Side-chain changes in a nanobody against UPF0235 protein KGA66_21105

The starting design is a nanobody modelled against the strands of its target, the UPF0235 protein KGA66_21105 from Actinomycetes. Every gain, loss and neutral effect here, like every structure, is computed rather than measured.

Target sequence: MTPPRPHGLPSGHHEQRREDRSSPDMRVAIRVKPGASRTKVGGSYGAGAALIVAVSERAVDGKATEAALKALADAIGVARRKVRLVSGVNSRDKLVEILDPPSGLAHRLETLRAG

Starting design: QVQLVESGGGLVQPGGSLRLSCVASGFTFSSGSYMEMGWFRQAPGKEREGLSRIFLGPFDYTSYSDSVKGRFTISRDNAKNTVYLQMNSLKPEDTAVYYCARATGAYITWDSYNYWGQGTQVTVSS

This is the structural model for those sequences.
Amino acid sequence: MTPPRPHGLPSGHHEQRREDRSSPDMRVAIRVKPGASRTKVGGSYGAGAALIVAVSERAVDGKATEAALKALADAIGVARRKVRLVSGVNSRDKLVEILDPPSGLAHRLETLRAG
Amino acid sequence: QVQLVESGGGLVQPGGSLRLSCVASGFTFSSGSYMEMGWFRQAPGKEREGLSRIFLGPFDYTSYSDSVKGRFTISRDNAKNTVYLQMNSLKPEDTAVYYCARATGAYITWDSYNYWGQGTQVTVSS
Repeated sequence: MTPPRPHGLPSGHHEQRREDRSSPDMRVAIRVKPGASRTKVGGSYGAGAALIVAVSERAVDGKATEAALKALADAIGVARRKVRLVSGVNSRDKLVEILDPPSGLAHRLETLRAG
Repeated sequence: QVQLVESGGGLVQPGGSLRLSCVASGFTFSSGSYMEMGWFRQAPGKEREGLSRIFLGPFDYTSYSDSVKGRFTISRDNAKNTVYLQMNSLKPEDTAVYYCARATGAYITWDSYNYWGQGTQVTVSS
């Protein structure tokens, strides 16, 4: 028997603060390829199958990182502010958190990783 | 076959400490594998809540719920294939069954936690 999944506070409490009812965040491993001929989000890298995020910006002064987070946000259809870098500031290998992910995001990410 | 077995629960007074262990079998921890181990708890009559998670990728990343941040610490010992939850400054509100769980994949959500232990009881009472 599998125990019930954890989740945040139930909605509908009349005094409840709205930030207490957050949707589960999604963590996504990505591999950034700076200096590409064009921006592309797709394909997988390494044994962990990180999503490849290619950007035309060079790895200078955080430009490739910001471009990668923006490209990812665009590719999955979420506002840039919902895409947060949580690890890998100085690395091509990054862990990203998607805040309040829309339904179907996991399937969209699988489609992008395939191609 | 993946199995997770929790231990280390018991009765403890308020303000006390316990260390829970989660021994894994059917897989090994390793750097570069994308998986997440987590600790959860469920008190009688309440929904299960996530407490702490450790993402095992090219680098470890840990996170904690606000209810335990600063008091609980998740860690691992690859040689023993074990994840720990160090629980300090325990309160009666921490009384619950504690579960270890595993999620895998390049992206992790609550739905990714498909492997669960049997649970270990923690009771905080004077």

Numbering runs sequentially along each chain, without an antibody scheme, and residues belong to the binder unless marked as the target's.

CDR3 lies along a target strand, with A106 and I108 forming backbone hydrogen bonds to target A29 and R27. Between them, Y107 rests among target M26, V28, A106, L109 and E110. In CDR2, F55, F59 and Y61 gather around target L95. In CDR1, Y34 touches target A29 and G48, while E36 forms a salt bridge with target R27.

Round 1. What happens when G32S gives a CDR1 glycine a small polar side chain? Result: The change is predicted to be tolerated, with no clear gain or loss. G32 only grazes target G48, and serine finds no lasting partner, which suggests that this position contributes little. Contacts from R48 to target P6 and from W110 to target P24 disappear at no evident cost. The starting design stays.

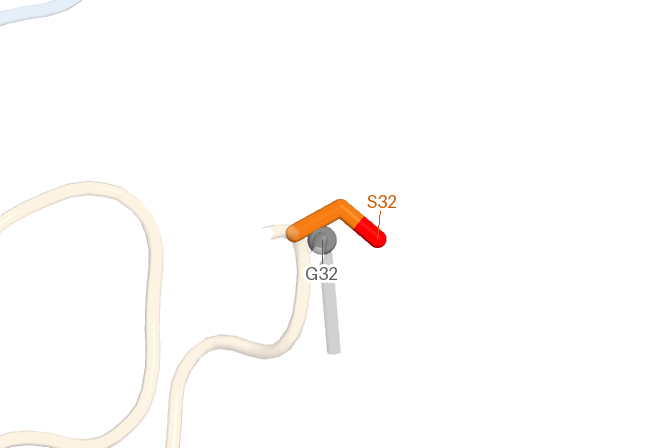
G32S, with the old side chain gray and the new one orange; target residues, blue in close-ups, are too distant to be drawn here. The close-ups each come from a single predicted structure, whose polar contacts are dashed; the text follows the consensus of the predictions, so the two can differ.

Round 2. How does the design respond to Y34H, F55L and I108R, one change in each CDR? Result: The set is expected to hurt badly. Y34 covers target A29 and G48, F55 meets target L95, and I108 pairs with the backbone of target R27, but the variant has no reliable placement. Reduced hydrophobic cover and a positive charge near that arginine are both possible causes.

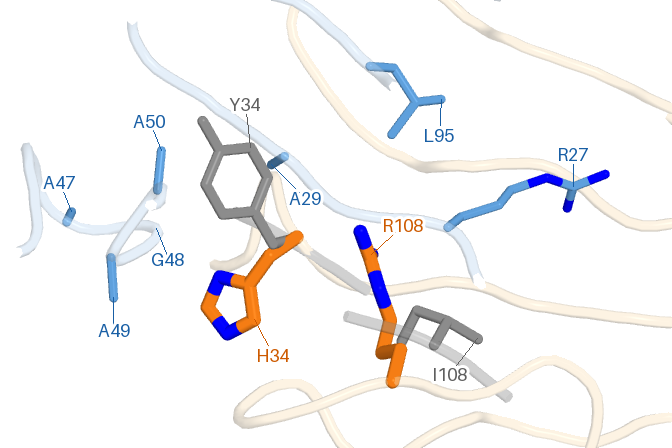
Y34H and I108R laid onto the earlier pose, near target R27, A29, G48 and L95.

Round 3. What if F59T, Y61D and I108D make the binding face more polar? Result: This is predicted to be severely damaging. The original rings lie across the target's strands, F59 on target S87 and D93 through L95, and Y61 on target R27, V86 and L95. No dependable pose emerges for the variant. Short polar groups probably cover this surface poorly, though the change at the strand-pairing I108 may also contribute.

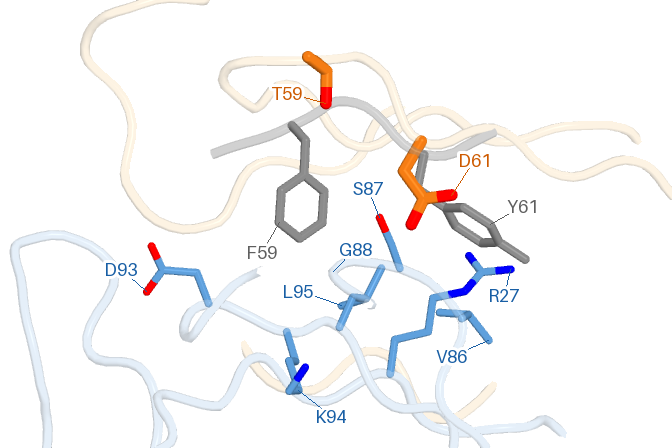
Y61D and F59T overlaid on the earlier pose, with target R27, V86, S87, K94 and L95.

Round 4. Where do E36T, W110L and N114Q take the design? Result: A large loss is expected. Beforehand, E36 pairs with target R27, W110 leans on target P24, and N114 just brushes target R5. Afterwards the binder's position is uncertain. Threonine cannot supply the charge for a salt bridge, making it a reasonable suspect, but the three changes are not separated.

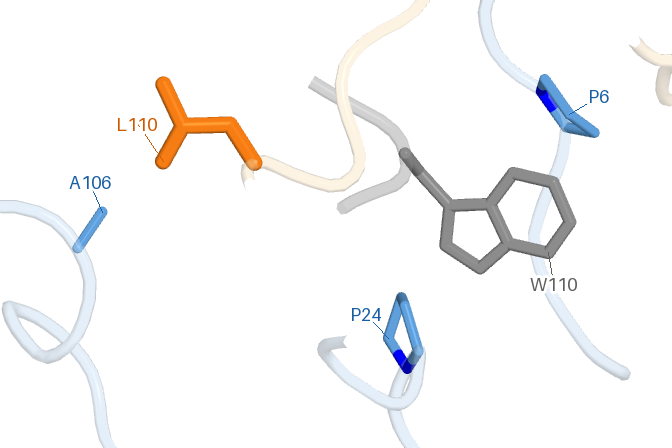
W110L placed on the earlier pose, with target P6, P24 and A106.

Round 5. Does one added hydroxyl, from A106S in CDR3, make a difference? Result: It is expected to help. Alanine bonds through its backbone to target A29 and touches target R113. Serine keeps that backbone bond and adds hydrogen bonds to target R113 and the backbone of target A49. A small polar group apparently reaches these partners without disturbing the strand pairing. This variant becomes the best design so far.

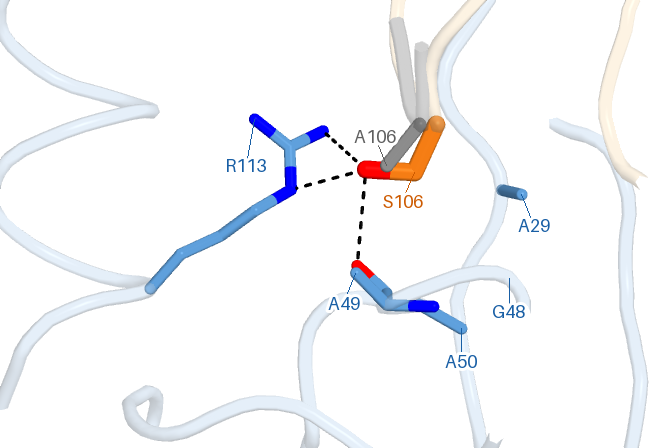
A106S beside target A29, A49 and R113.

Round 6. What comes of altering CDR2 with F55V, P58K and D60N? Result: The combination is predicted to be advantageous. Valine still meets target L95, lysine adds a salt bridge to target D93 where proline only touches it, and the backbone of N60 bonds to target S87, whereas D60 has no steady partner. The pose shifts, bringing Y34 onto target L95 and F59 onto target A29. The new charge pair is a plausible contributor, although no single change can take the credit. All three are carried forward.

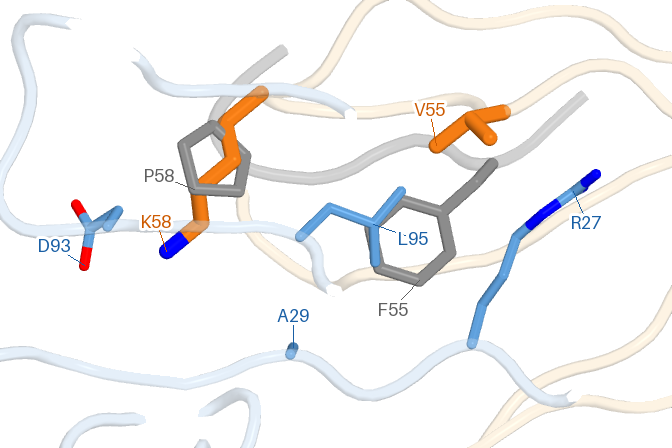
F55V and P58K with target R27, A29, D93 and L95.

Round 7. How do the larger side chains of E36Y and T109Q fare? Result: They are expected to hurt greatly. E36 holds the salt bridge to target R27 and T109 sits against target M26, while the variant cannot be placed with confidence. As in round 4, removing the acid accompanies a large loss, though added bulk at either position could also be responsible.

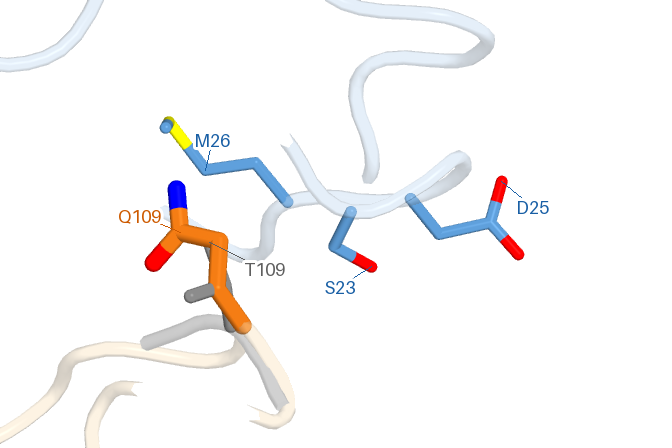
T109Q set onto the earlier pose, near target S23, D25 and M26.

Round 8. Does shortening a polar CDR2 side chain with N60S matter? Result: The change is predicted to be advantageous. Both residues bond to target S87 through the backbone, so the local contact does not explain the gain. The benefit may come from a shift in pose: Y61 gains a hydrogen bond to target E97, framework E47 pairs with target R21, and E36 settles against target R27, which S63 releases. S60 joins the best design so far.

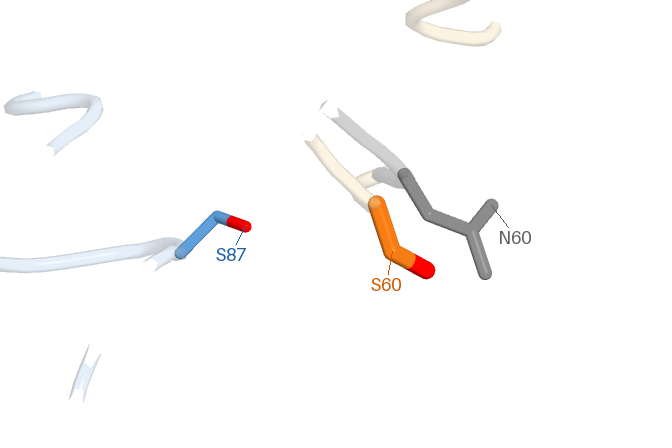
N60S next to target S87.

Round 9. What if K58P restores the proline while S106V puts a branched, nonpolar group in CDR3? Result: The pair is expected to hurt. Proline touches target D93 but cannot form lysine's salt bridge. Valine still rests on target R113, yet the hydrogen bond to it is gone, as is the backbone bond to target A29. Simple contact seems a poor substitute for these polar interactions, though the cost cannot be divided between the sites.

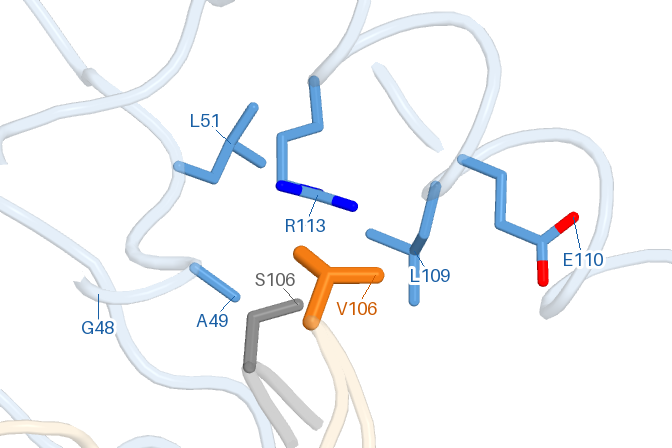
S106V among target G48, A49, L109, E110 and R113.

Round 10. What follows from S60D, I108V and N114D together? Result: The prediction is that they are damaging. Positions 60 and 108 keep their backbone bonds to target S87 and R27, and position 114 has no stable contact before or after. The pose moves and E47 parts from target R21, but the contacts at the changed positions offer no clear explanation.

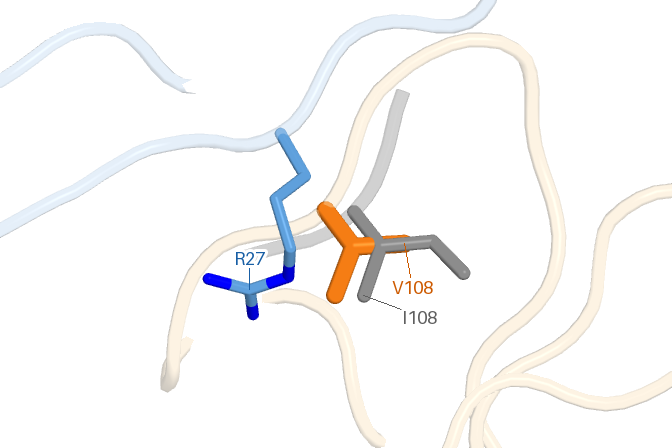
I108V alongside target R27.

Round 11. How does the interface take Y34W and Y61K, which replace tyrosines with a larger ring and a positive charge? Result: This is predicted to be highly damaging. Tryptophan keeps target A29 and L95 and also reaches target R27 and V28. Lysine retains target V86 but loses tyrosine's contact with target R27 and its hydrogen bond to target E97. As the pose shifts, R53 parts from target D25 and S60 from target S87. Lysine may sit poorly near the target's arginine, or the larger ring may displace the binder.

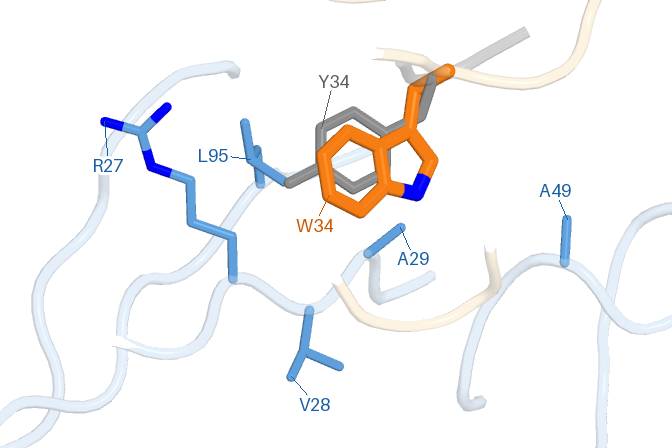
Y34W with target R27, V28, A29 and L95.

Round 12. What is the effect of F59L, S60G and S106R? Result: Together they are expected to hurt severely. In the best design so far, F59 spans target A29, S87 and D93 through L95, S60 bonds to target S87, and S106 bonds to target A29 and R113. The variant has no trustworthy pose. Losing the flat ring, loosening the loop with glycine and placing arginine beside target R113 could each play a part.

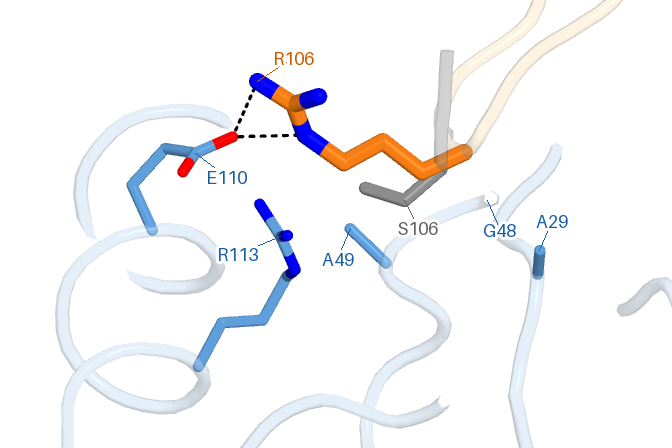
S106R near target A29, A49, E110 and R113.

Round 13. What happens when Y61W and Y107H exchange tyrosines for other rings? Result: The exchange is expected to help. Tryptophan stays on target R27 and V86, without the hydrogen bond to target E97. Histidine remains among target M26, V28, A106 and L109, and its hydrogen bond goes to target R113 instead of target E110. The pose adjusts, with S106 settling against target A49 and E47 leaving target R21, so that salt bridge appears dispensable. A broader ring at 61 or a more compact one at 107 may fit better. Both enter the best design so far.

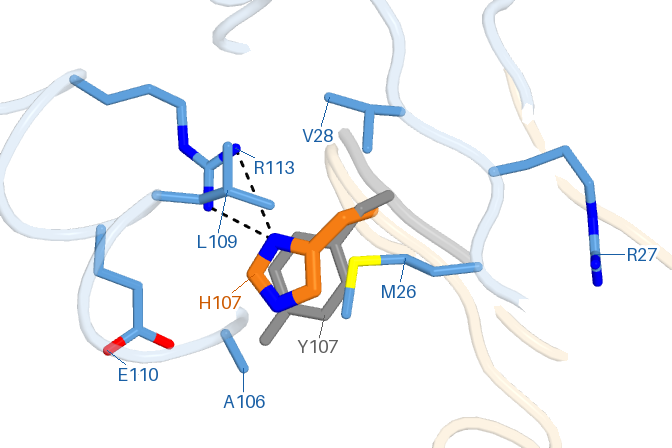
Y107H among target M26, V28, A106, L109, E110 and R113.

Round 14. How do arginines in CDR1, from Y34R and E36R, suit this surface? Result: They are predicted to be very damaging. Y34 lies on nonpolar target A29 and L95, and E36 offsets the charge of target R27. With both replaced, no convincing pose is found. Repulsion from that arginine is a likely factor, as is the cost of putting a charge on a hydrophobic patch.

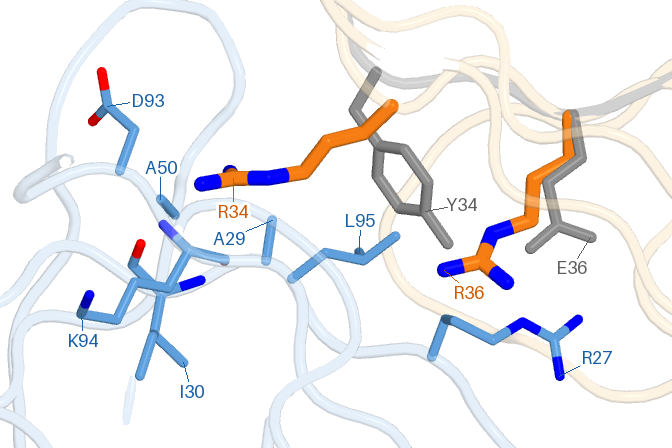
Y34R and E36R laid onto the earlier pose, with target R27, A29, D93 and L95.

Round 15. What about adding acids with F59E and S106D, along with I108L? Result: This set is expected to hurt a great deal. It alters the ring covering target K94 and L95 and both residues that pair with the backbone of target R27 and A29, leaving the pose unresolved. Aspartate might in principle pair with target R113, but glutamate at 59 would replace a hydrophobic ring with a negative charge near target D93. The individual effects remain unknown.

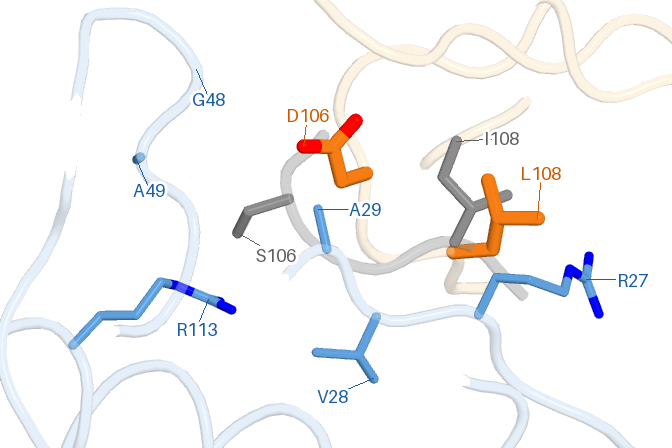
S106D and I108L overlaid on the earlier pose, near target R27, A29, A49 and R113.

Round 16. Where do W61L and D111Q leave the design? Result: The pair is predicted to be damaging. Leucine keeps target V86 but loses tryptophan's contact with target R27, although S63 regains a hydrogen bond to that arginine as the pose shifts. Position 111 merely trades a glancing touch on target G8 and L9 for one on target R5. Aromatic faces often pack well against arginine, so the missing ring is the likelier cause, though it is not isolated.

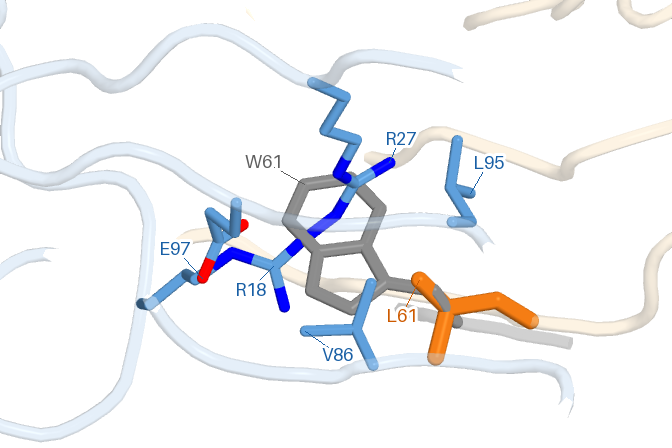
W61L with target R27, V86, L95 and E97.

Round 17. How much does a hydroxyl on a CDR2 ring, F59Y, matter? Result: On its own, it is predicted to be strongly damaging. Tyrosine still meets target S87, K94 and L95, but phenylalanine's contact with target D93 is lost and the pose shifts. That modest difference hardly explains so large an effect. Perhaps the site has no room for the hydroxyl, or buries it without a partner.

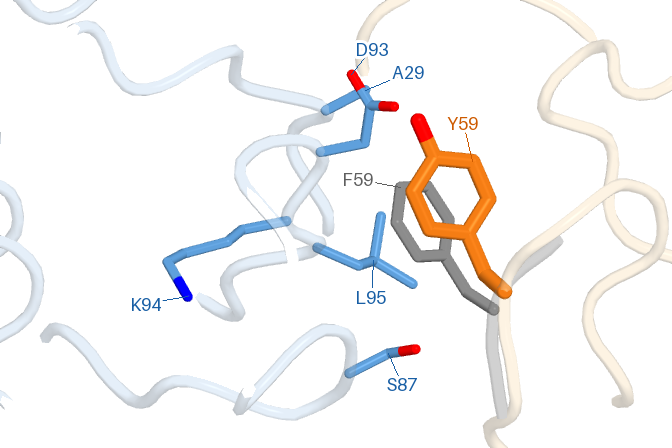
F59Y beside target A29, S87, D93, K94 and L95.

Round 18. What do the smaller side chains of Y34H and F59V bring? Result: They are expected to hurt substantially. Histidine keeps target L95 but trades target A29 for target R27. Valine reaches only target S87, giving up target D93, K94 and L95. In the shifted pose, K58 loses its salt bridge to target D93 and S60 its bond to target S87, suggesting that one or both original rings help seat CDR2.

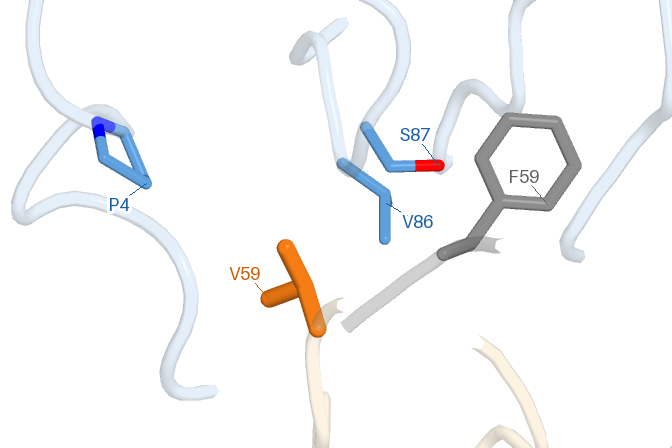
F59V, with the old binder laid onto the new pose, near target P4, V86 and S87.

The best design overall comes from round 13. It carries F55V, P58K, D60S, Y61W, A106S and Y107H relative to the start, is predicted to be far better, and has a confidently modelled interface.

Final design: QVQLVESGGGLVQPGGSLRLSCVASGFTFSSGSYMEMGWFRQAPGKEREGLSRIVLGKFSWTSYSDSVKGRFTISRDNAKNTVYLQMNSLKPEDTAVYYCARATGSHITWDSYNYWGQGTQVTVSS

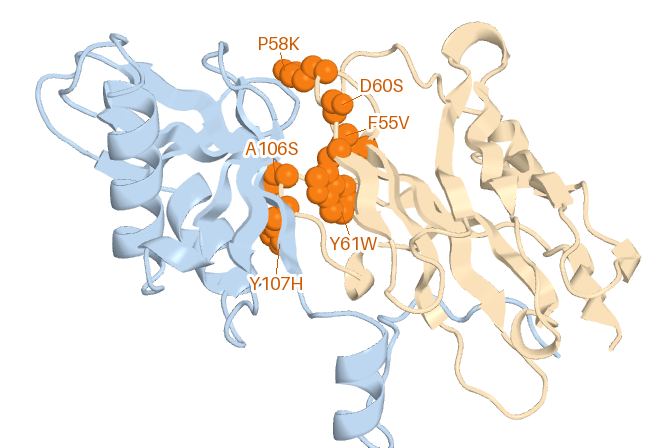
The final complex, with the target pale blue, the binder pale orange and side chains that differ from the start as orange spheres.

What, then, does this target want from a binder? The predictions favor a CDR3 whose backbone pairs with target R27 and A29 through positions 108 and 106. A small hydrogen-bonding side chain, serine, suits 106 beside target R113. At 107, a ring lies among target M26, V28 and L109, with histidine favored when accompanied by W61.

In CDR2, the predictions favor phenylalanine at 59, where even tyrosine is costly, a broad aromatic at 61 over target R27 and V86, and serine at 60. They also favor lysine at 58 opposite target D93 and, in CDR1, glutamate at 36 opposite target R27 and tyrosine at 34 over target A29 and L95. Among these preferences, only those at 59, 60 and 106 rest on single changes; the others are inferred from combinations.

The same predictions argue against removing the acid at 36, giving up the rings at 59 and 61, putting bulky or charged groups at 106, or bringing more positive charge toward target R27 and R113.